A proline set between a cysteine and a lysine, in a loop of the 4Fe-4S ferredoxin from Chlorobaculum, marked the site addressed by an 83-residue helical minibinder. All structures and binding outcomes described here were predicted by computation, and none was measured.

Target sequence: MNDKNQRRKRRLTVPRAEIAWYPVIDAELCNSCLSCYNYCPKDVFASAKAEEGLRRRPKMEVANPYRCIVLCSACEQECAAGAISFPSPEEFEQFVEYLD

Starting binder sequence: QEELRVLKKMLREMREILEAEGNLLYLMVALALESDSPEELRRTMERVIDLAEASGNMSPSMRRHIMMMETFLQFPPDEFPNQ

Backbone model:
């Protein structure tokens, strides 16, 4: 993409809360390292509260799923445990339109 | 405001990546972080992306962070949290 002339702008075609784009955390894989929490500028993640007897480490949770930027998946690679996944981006292109 | 906070957090992370990799572009980002103008911060974000891509020296960490910043720049700020 050309630099200044080609950074196309996008708009959502429906309200954000109607778009199921957000990370999903596999609790079996999550090791609670906090990398996703520290990395995300949108405060999507939080540390889950410790539960009596069953959790020695709080697990990460998606506290604010709709703060996730639609089609952003940068945190997936920040998770060394491979616990974060995203939906297929092709199914979500219908929710964005270009502003030309 | 939220846009300013998000812009500064993304640029602080960019600065840390650049500095850890010995890329002197971190100095341009550090100077821009003294501003409270979202317009200046967005402009700096665009410039650092373009300069890093033009250099051809993009580590996996840099590439990943740039992709997030690109995605943010494509959507107006008030479309993400409050739609």
């Amino acid at each position: 993409m050309n630099d200044k002339n080609q950074r196309r702008k996008r708009r959502l075609t429906v309200p954000r809360a109607e778009i199921a784009w957000y990370p999903v955390i596999d609790a079996e894989l999550c090791n609670s390292c906090l990398s996703c929490y520290n990395y995300c500028p949108k405060d999507v993640f939080a540390s889950a509260k410790a539960e009596e007897g069953l959790r020695r480490r709080p697990k990460m949770e998606v506290a604010n799923p709709y703060r996730c930027i639609v089609l952003c998946s940068a945190c997936e690679q920040e998770c060394a445990a491979g616990a974060i996944s995203f939906p297929s981006p092709e199914e979500f292109e219908q929710f964005v339109e270009y502003l030309d | 405001q939220e846009e300013l906070r998000v812009l500064k957090k993304m640029l602080r992370e960019m600065r840390e990546i650049l500095e850890a990799e010995g890329n002197l572009l971190y100095l341009m980002v550090a100077l821009a972080l003294e501003s409270d103008s979202p317009e200046e911060l967005r402009r700096t974000m665009e410039r650092v992306i373009d300069l890093a891509e033009a250099s051809g020296n993009m580590s996996p960490s840099m590439r990943r962070h740039i992709m997030m910043m690109e995605t943010f720049l494509q959507f107006p700020p008030d479309e993400f949290p409050n739609q």

In the starting model, binder helix 1 lay against that proline, target P41, and formed salt bridges with target K42, D43 and R67. Helix 4 ran from target E78 and A74 past C72 to the basic stretch around R7, which helix 3 also reached. Each variant was made from the incumbent, the best design at that point.

The mutations E2D and D50N together left predicted binding about the same. In helix 1, the shorter D2 kept the salt bridge to target R67 but lost the one to K42. In helix 3, N50 replaced a salt bridge to target R7 with a hydrogen bond. Neither lost pairing appeared essential, and the starting design remained the incumbent.

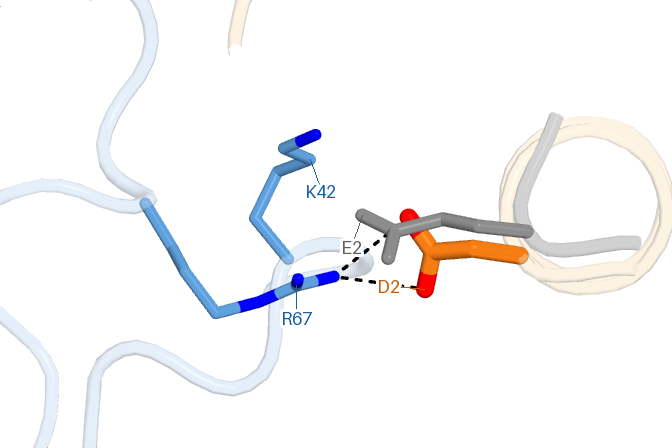
E2D beside target K42 and R67, with the old side chain gray, the new one orange and target residues blue. The close-ups each come from a single predicted structure, whose polar contacts are dashed; the text goes by what most predictions agree on, which may be fewer bonds.

R64A, in helix 4, made predicted binding stronger and was carried forward. Arginine had rested against target A74 and Q77 and paired with E78; alanine kept the contacts with A74 and Q77 alone. Binder E79 and F80 also lost contacts. These losses did not explain the gain, although a small side chain may have fitted more easily against the target helix.

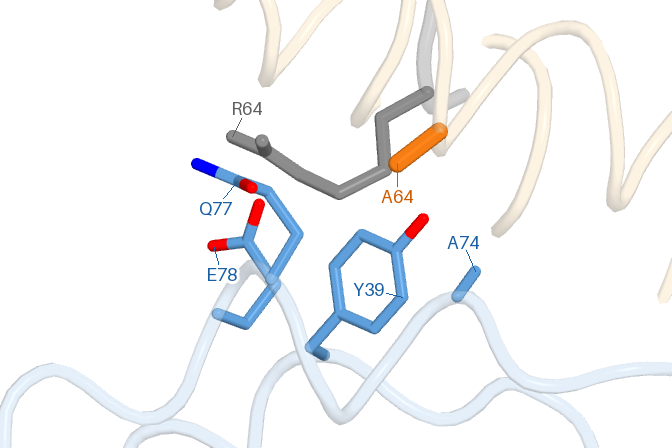
R64A with target Y39, A74, Q77 and E78.

With A64L, predicted binding was much weaker. Leucine still met target A74 and Q77 and extended to E78, so touching more of the target brought no benefit. A branched, nonpolar group probably crowded this partly polar surface, where the earlier arginine could at least bend and pair its charge.

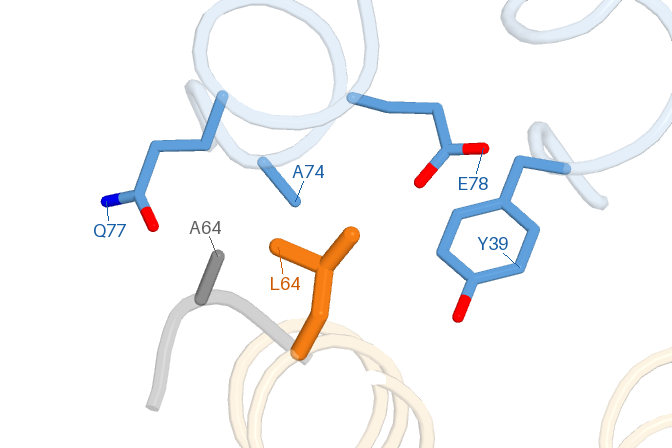
A64L with target Y39, A74, Q77 and E78.

Combining A64W with F72N weakened predicted binding greatly. In the incumbent, these helix 4 positions had touched target A74 and Q77, and target I69, respectively; the variant could not be placed reliably on the target. Either the bulky indole or the loss of the phenyl ring could have been responsible.

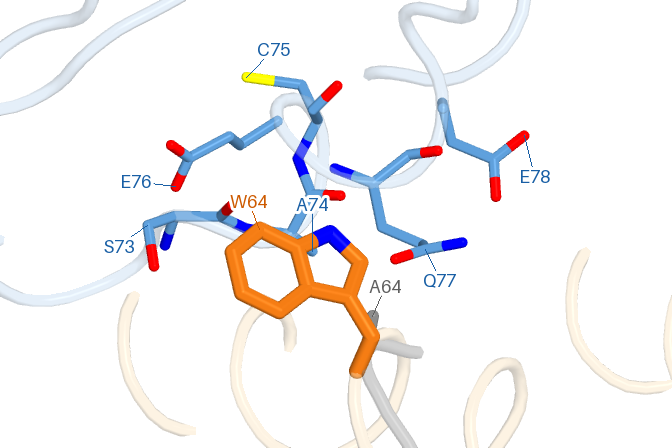
A64W laid onto the earlier design's pose, with target S73 through E78.

The E2L variant was predicted to bind much more weakly. Leucine could not keep the salt bridge to target R67, and the binder adopted a different pose, with L2 against target Y39, Q77 and E78. The acidic side chain may have helped to hold helix 1 in register.

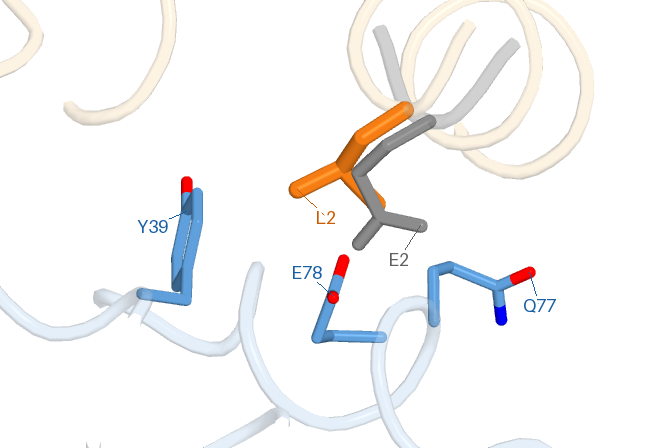
E2L with target Y39, Q77 and E78, the old binder laid onto the new pose.

A64F gave far weaker predicted binding. Where alanine had sat against target A74 and Q77, phenylalanine left the complex without a dependable modelled arrangement. Because this mutation came alone, it supported the inference that the site had little room for a rigid, bulky side chain.

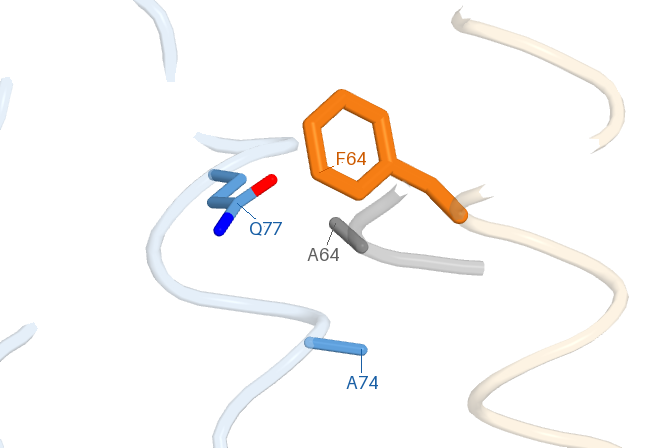
A64F with target A74 and Q77.

M58A and S61K together strengthened predicted binding, and this variant became the incumbent. Loop position 58 had no lasting contact with the target before or after. In helix 4, S61 had only grazed target Q77 and E78, whereas K61 formed a salt bridge with E78; binder M67 also gained contact with target S73. Restoring a positive partner for E78 was a plausible cause, but the mutations were not tested separately.

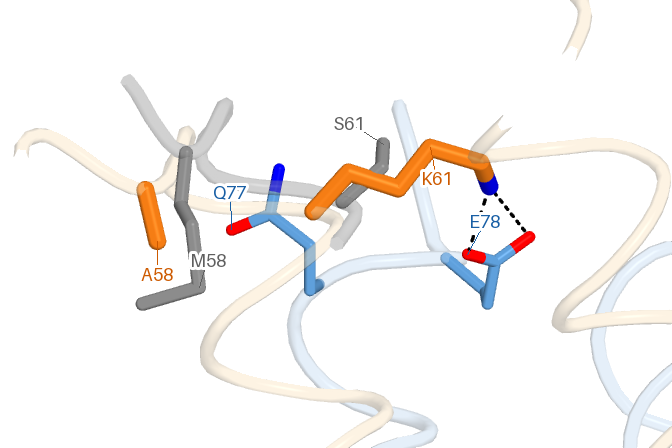
S61K and M58A, with target Q77 and E78.

After E2H, predicted binding was weaker. In this incumbent the glutamate paired with target K42 and R67, while histidine merely brushed K42. A mostly neutral imidazole would complement these basic residues poorly, consistent with the tolerance of aspartate and the cost of leucine.

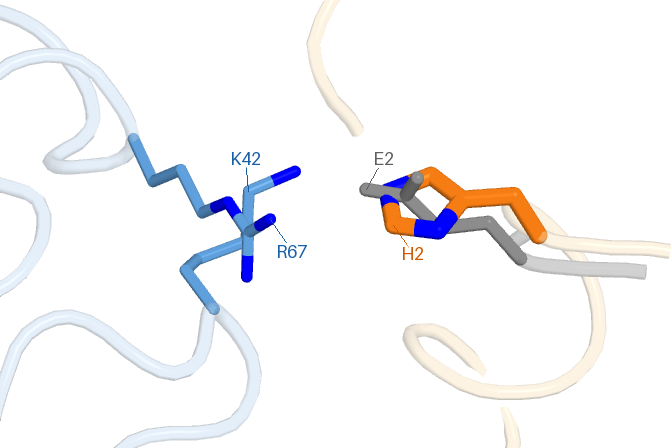
E2H with target K42 and R67.

L73Y, late in helix 4, led to much weaker predicted binding. The backbone hydrogen bond to target K9 survived, but tyrosine lay against K9 instead of target R7, and binder M68 lost contact with target A74. The larger, more polar side chain may have disturbed the seating of the helix.

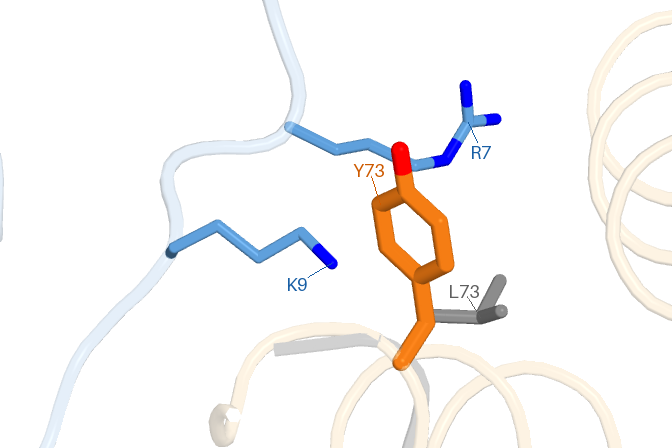
L73Y with target R7 and K9.

T71L produced stronger predicted binding and was retained. The helix 4 threonine had touched target I69 and C72; the new leucine touched C72 and the target's own L71. A larger aliphatic side chain probably suited this hydrophobic loop better, and leucine is also generally more favorable than threonine in a helix.

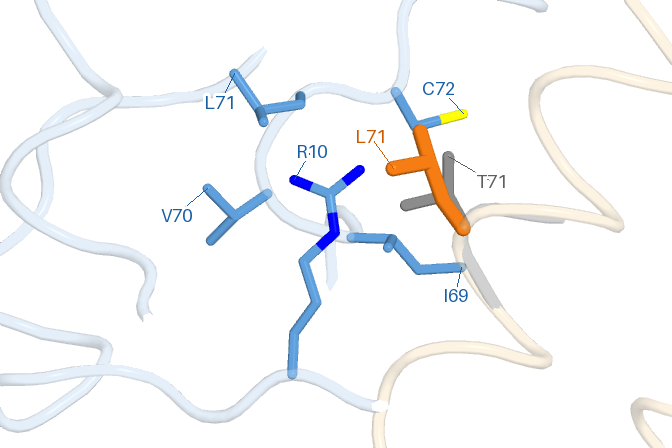
Binder T71L with target R10, I69, V70, L71 and C72.

A variant carrying A64G and F75M had weaker predicted binding. Glycine only skimmed the surface that alanine had occupied. In the binder's terminal loop, F75 had nestled among target R10, R11, L12, I69 and V96, but methionine kept only I69, and binder Q74 lost a hydrogen bond to target R10. New contacts from binder P60 and E70 evidently did not compensate, and either mutation could have carried the cost.

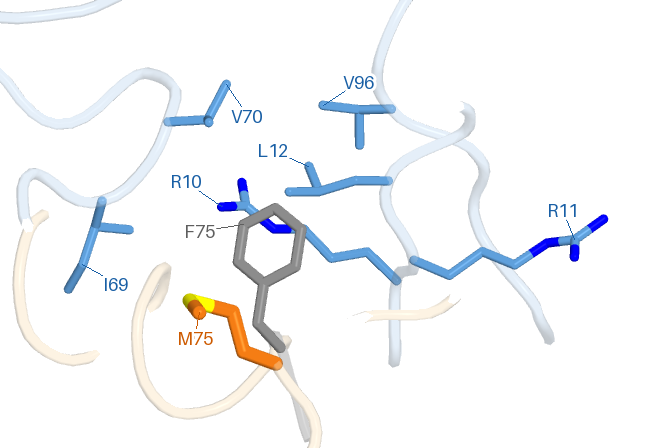
F75M with target R10, R11, L12, I69, V70 and V96.

E46D left predicted binding essentially unchanged. The helix 3 glutamate had leaned on target R7, whereas aspartate made a salt bridge and a backbone hydrogen bond with it. Binder I49, E79 and F80 gained contacts too. The added interactions did not translate into an advantage, and the incumbent kept E46.

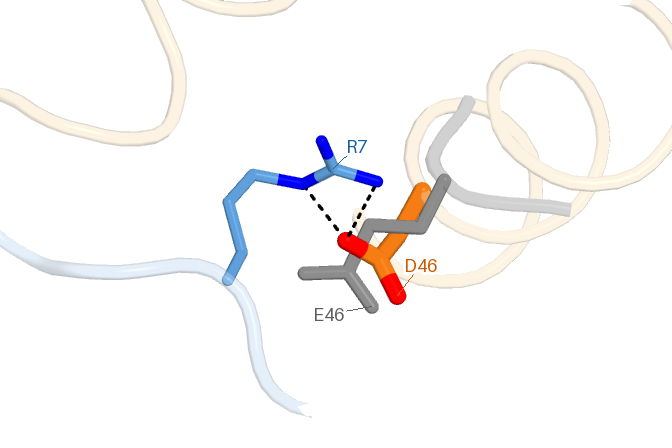
E46D with target R7.

Introducing A64R with M67D weakened predicted binding. Arginine touched target Q77 but not A74, and did not recover its original salt bridge to E78. Aspartate gave up the contacts that M67 had made with target S73 and A74. Renewed crowding and the loss of nonpolar contact were both plausible causes.

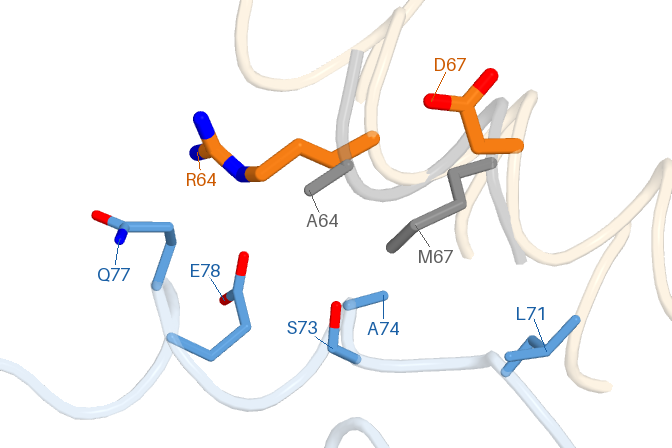
A64R and M67D with target L71, S73, A74, Q77 and E78.

For R5K paired with L71Y, predicted binding was weaker. Binder R5 had formed a salt bridge with target D43 and a hydrogen bond to the P41 backbone, while lying near the like-charged R67; lysine held no persistent contact. Tyrosine kept contact with target L71 and C72 and added R10. The pair did not reveal whether the lost polar bonds or the larger ring mattered more.

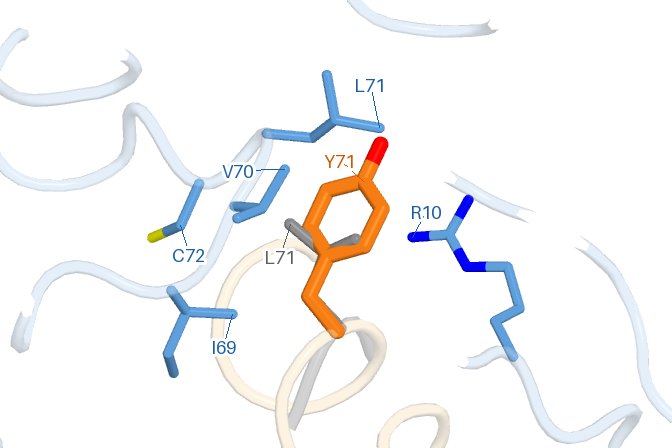
Binder L71Y with target R10, I69, V70, L71 and C72.

R5H with N82E made little difference to predicted binding, and neither was kept. Histidine lost the arginine's polar bonds and only lightly touched target P41, while loop position 82 stayed unengaged. Relief of repulsion from target R67 may have offset the loss. The apparent dispensability of R5 pointed tentatively to tyrosine as the liability in the preceding variant.

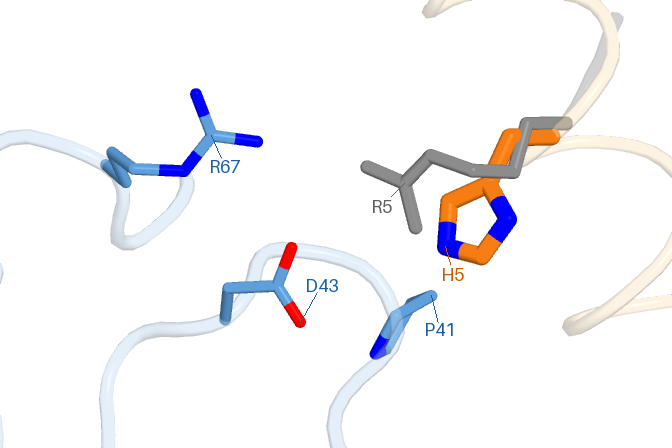
R5H with target P41, D43 and R67.

L73F resulted in weaker predicted binding. Phenylalanine preserved both the contact with target R7 and the backbone hydrogen bond to target K9, so the local contacts did not explain the decline. Farther away, binder K9 lost its hydrogen bond to the target C40 backbone. As with tyrosine, an aromatic ring here may have shifted other parts of the interface.

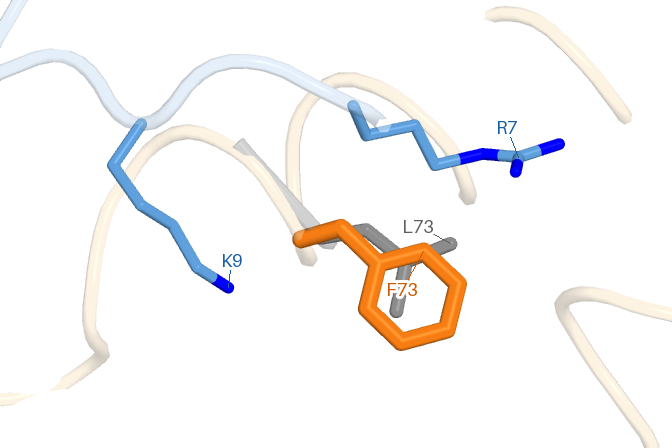
L73F with target R7 and K9.

With E79Q, predicted binding stayed level with the incumbent's. The loop glutamate had made no sustained contact, whereas glutamine lay against target R11 and hydrogen-bonded to the L12 backbone. Binder E70 and F80 also gained contacts. Interactions from this possibly mobile tail seemed to contribute little, and the mutation was not adopted.

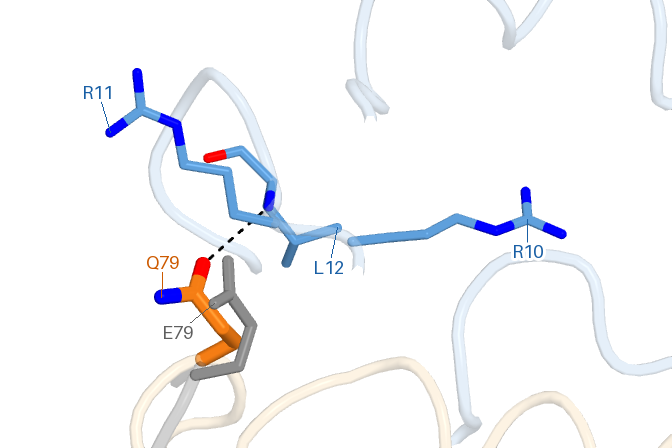
E79Q with target R10, R11 and L12.

The best design overall carried M58A, S61K, R64A and T71L. Its predicted binding was far stronger than that of the starting design, and its interface was modelled with confidence.

Final binder sequence: QEELRVLKKMLREMREILEAEGNLLYLMVALALESDSPEELRRTMERVIDLAEASGNASPKMRAHIMMMELFLQFPPDEFPNQ

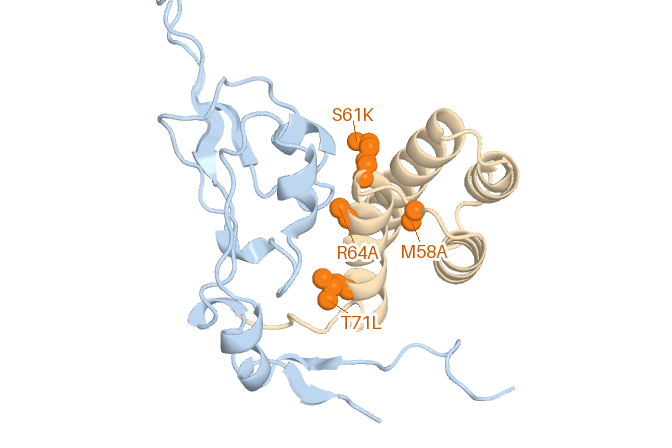
The final complex, with the target pale blue, the binder pale orange and side chains that differ from the start as orange spheres.

Overall, the predictions favored an interface carried by binder helix 4: a small alanine at position 64 against target A74 and Q77, leucine at 71 on the hydrophobic loop, and leucine at 73 beside target R7. Helix 1 needed an acidic residue at position 2, facing target R67. Paired mutations gave less direct support for a lysine at 61 near target E78, methionine at 67 and phenylalanine at 75. Binder V6, K9, M10, H65 and M68 covered the patch formed by target Y39 and P41 but were never varied. The predictions disfavored bulky side chains at binder position 64, aromatic rings at 73 and possibly 71, and loss of the negative charge at 2, while extra polar contacts from positions 46 and 79 brought no clear gain.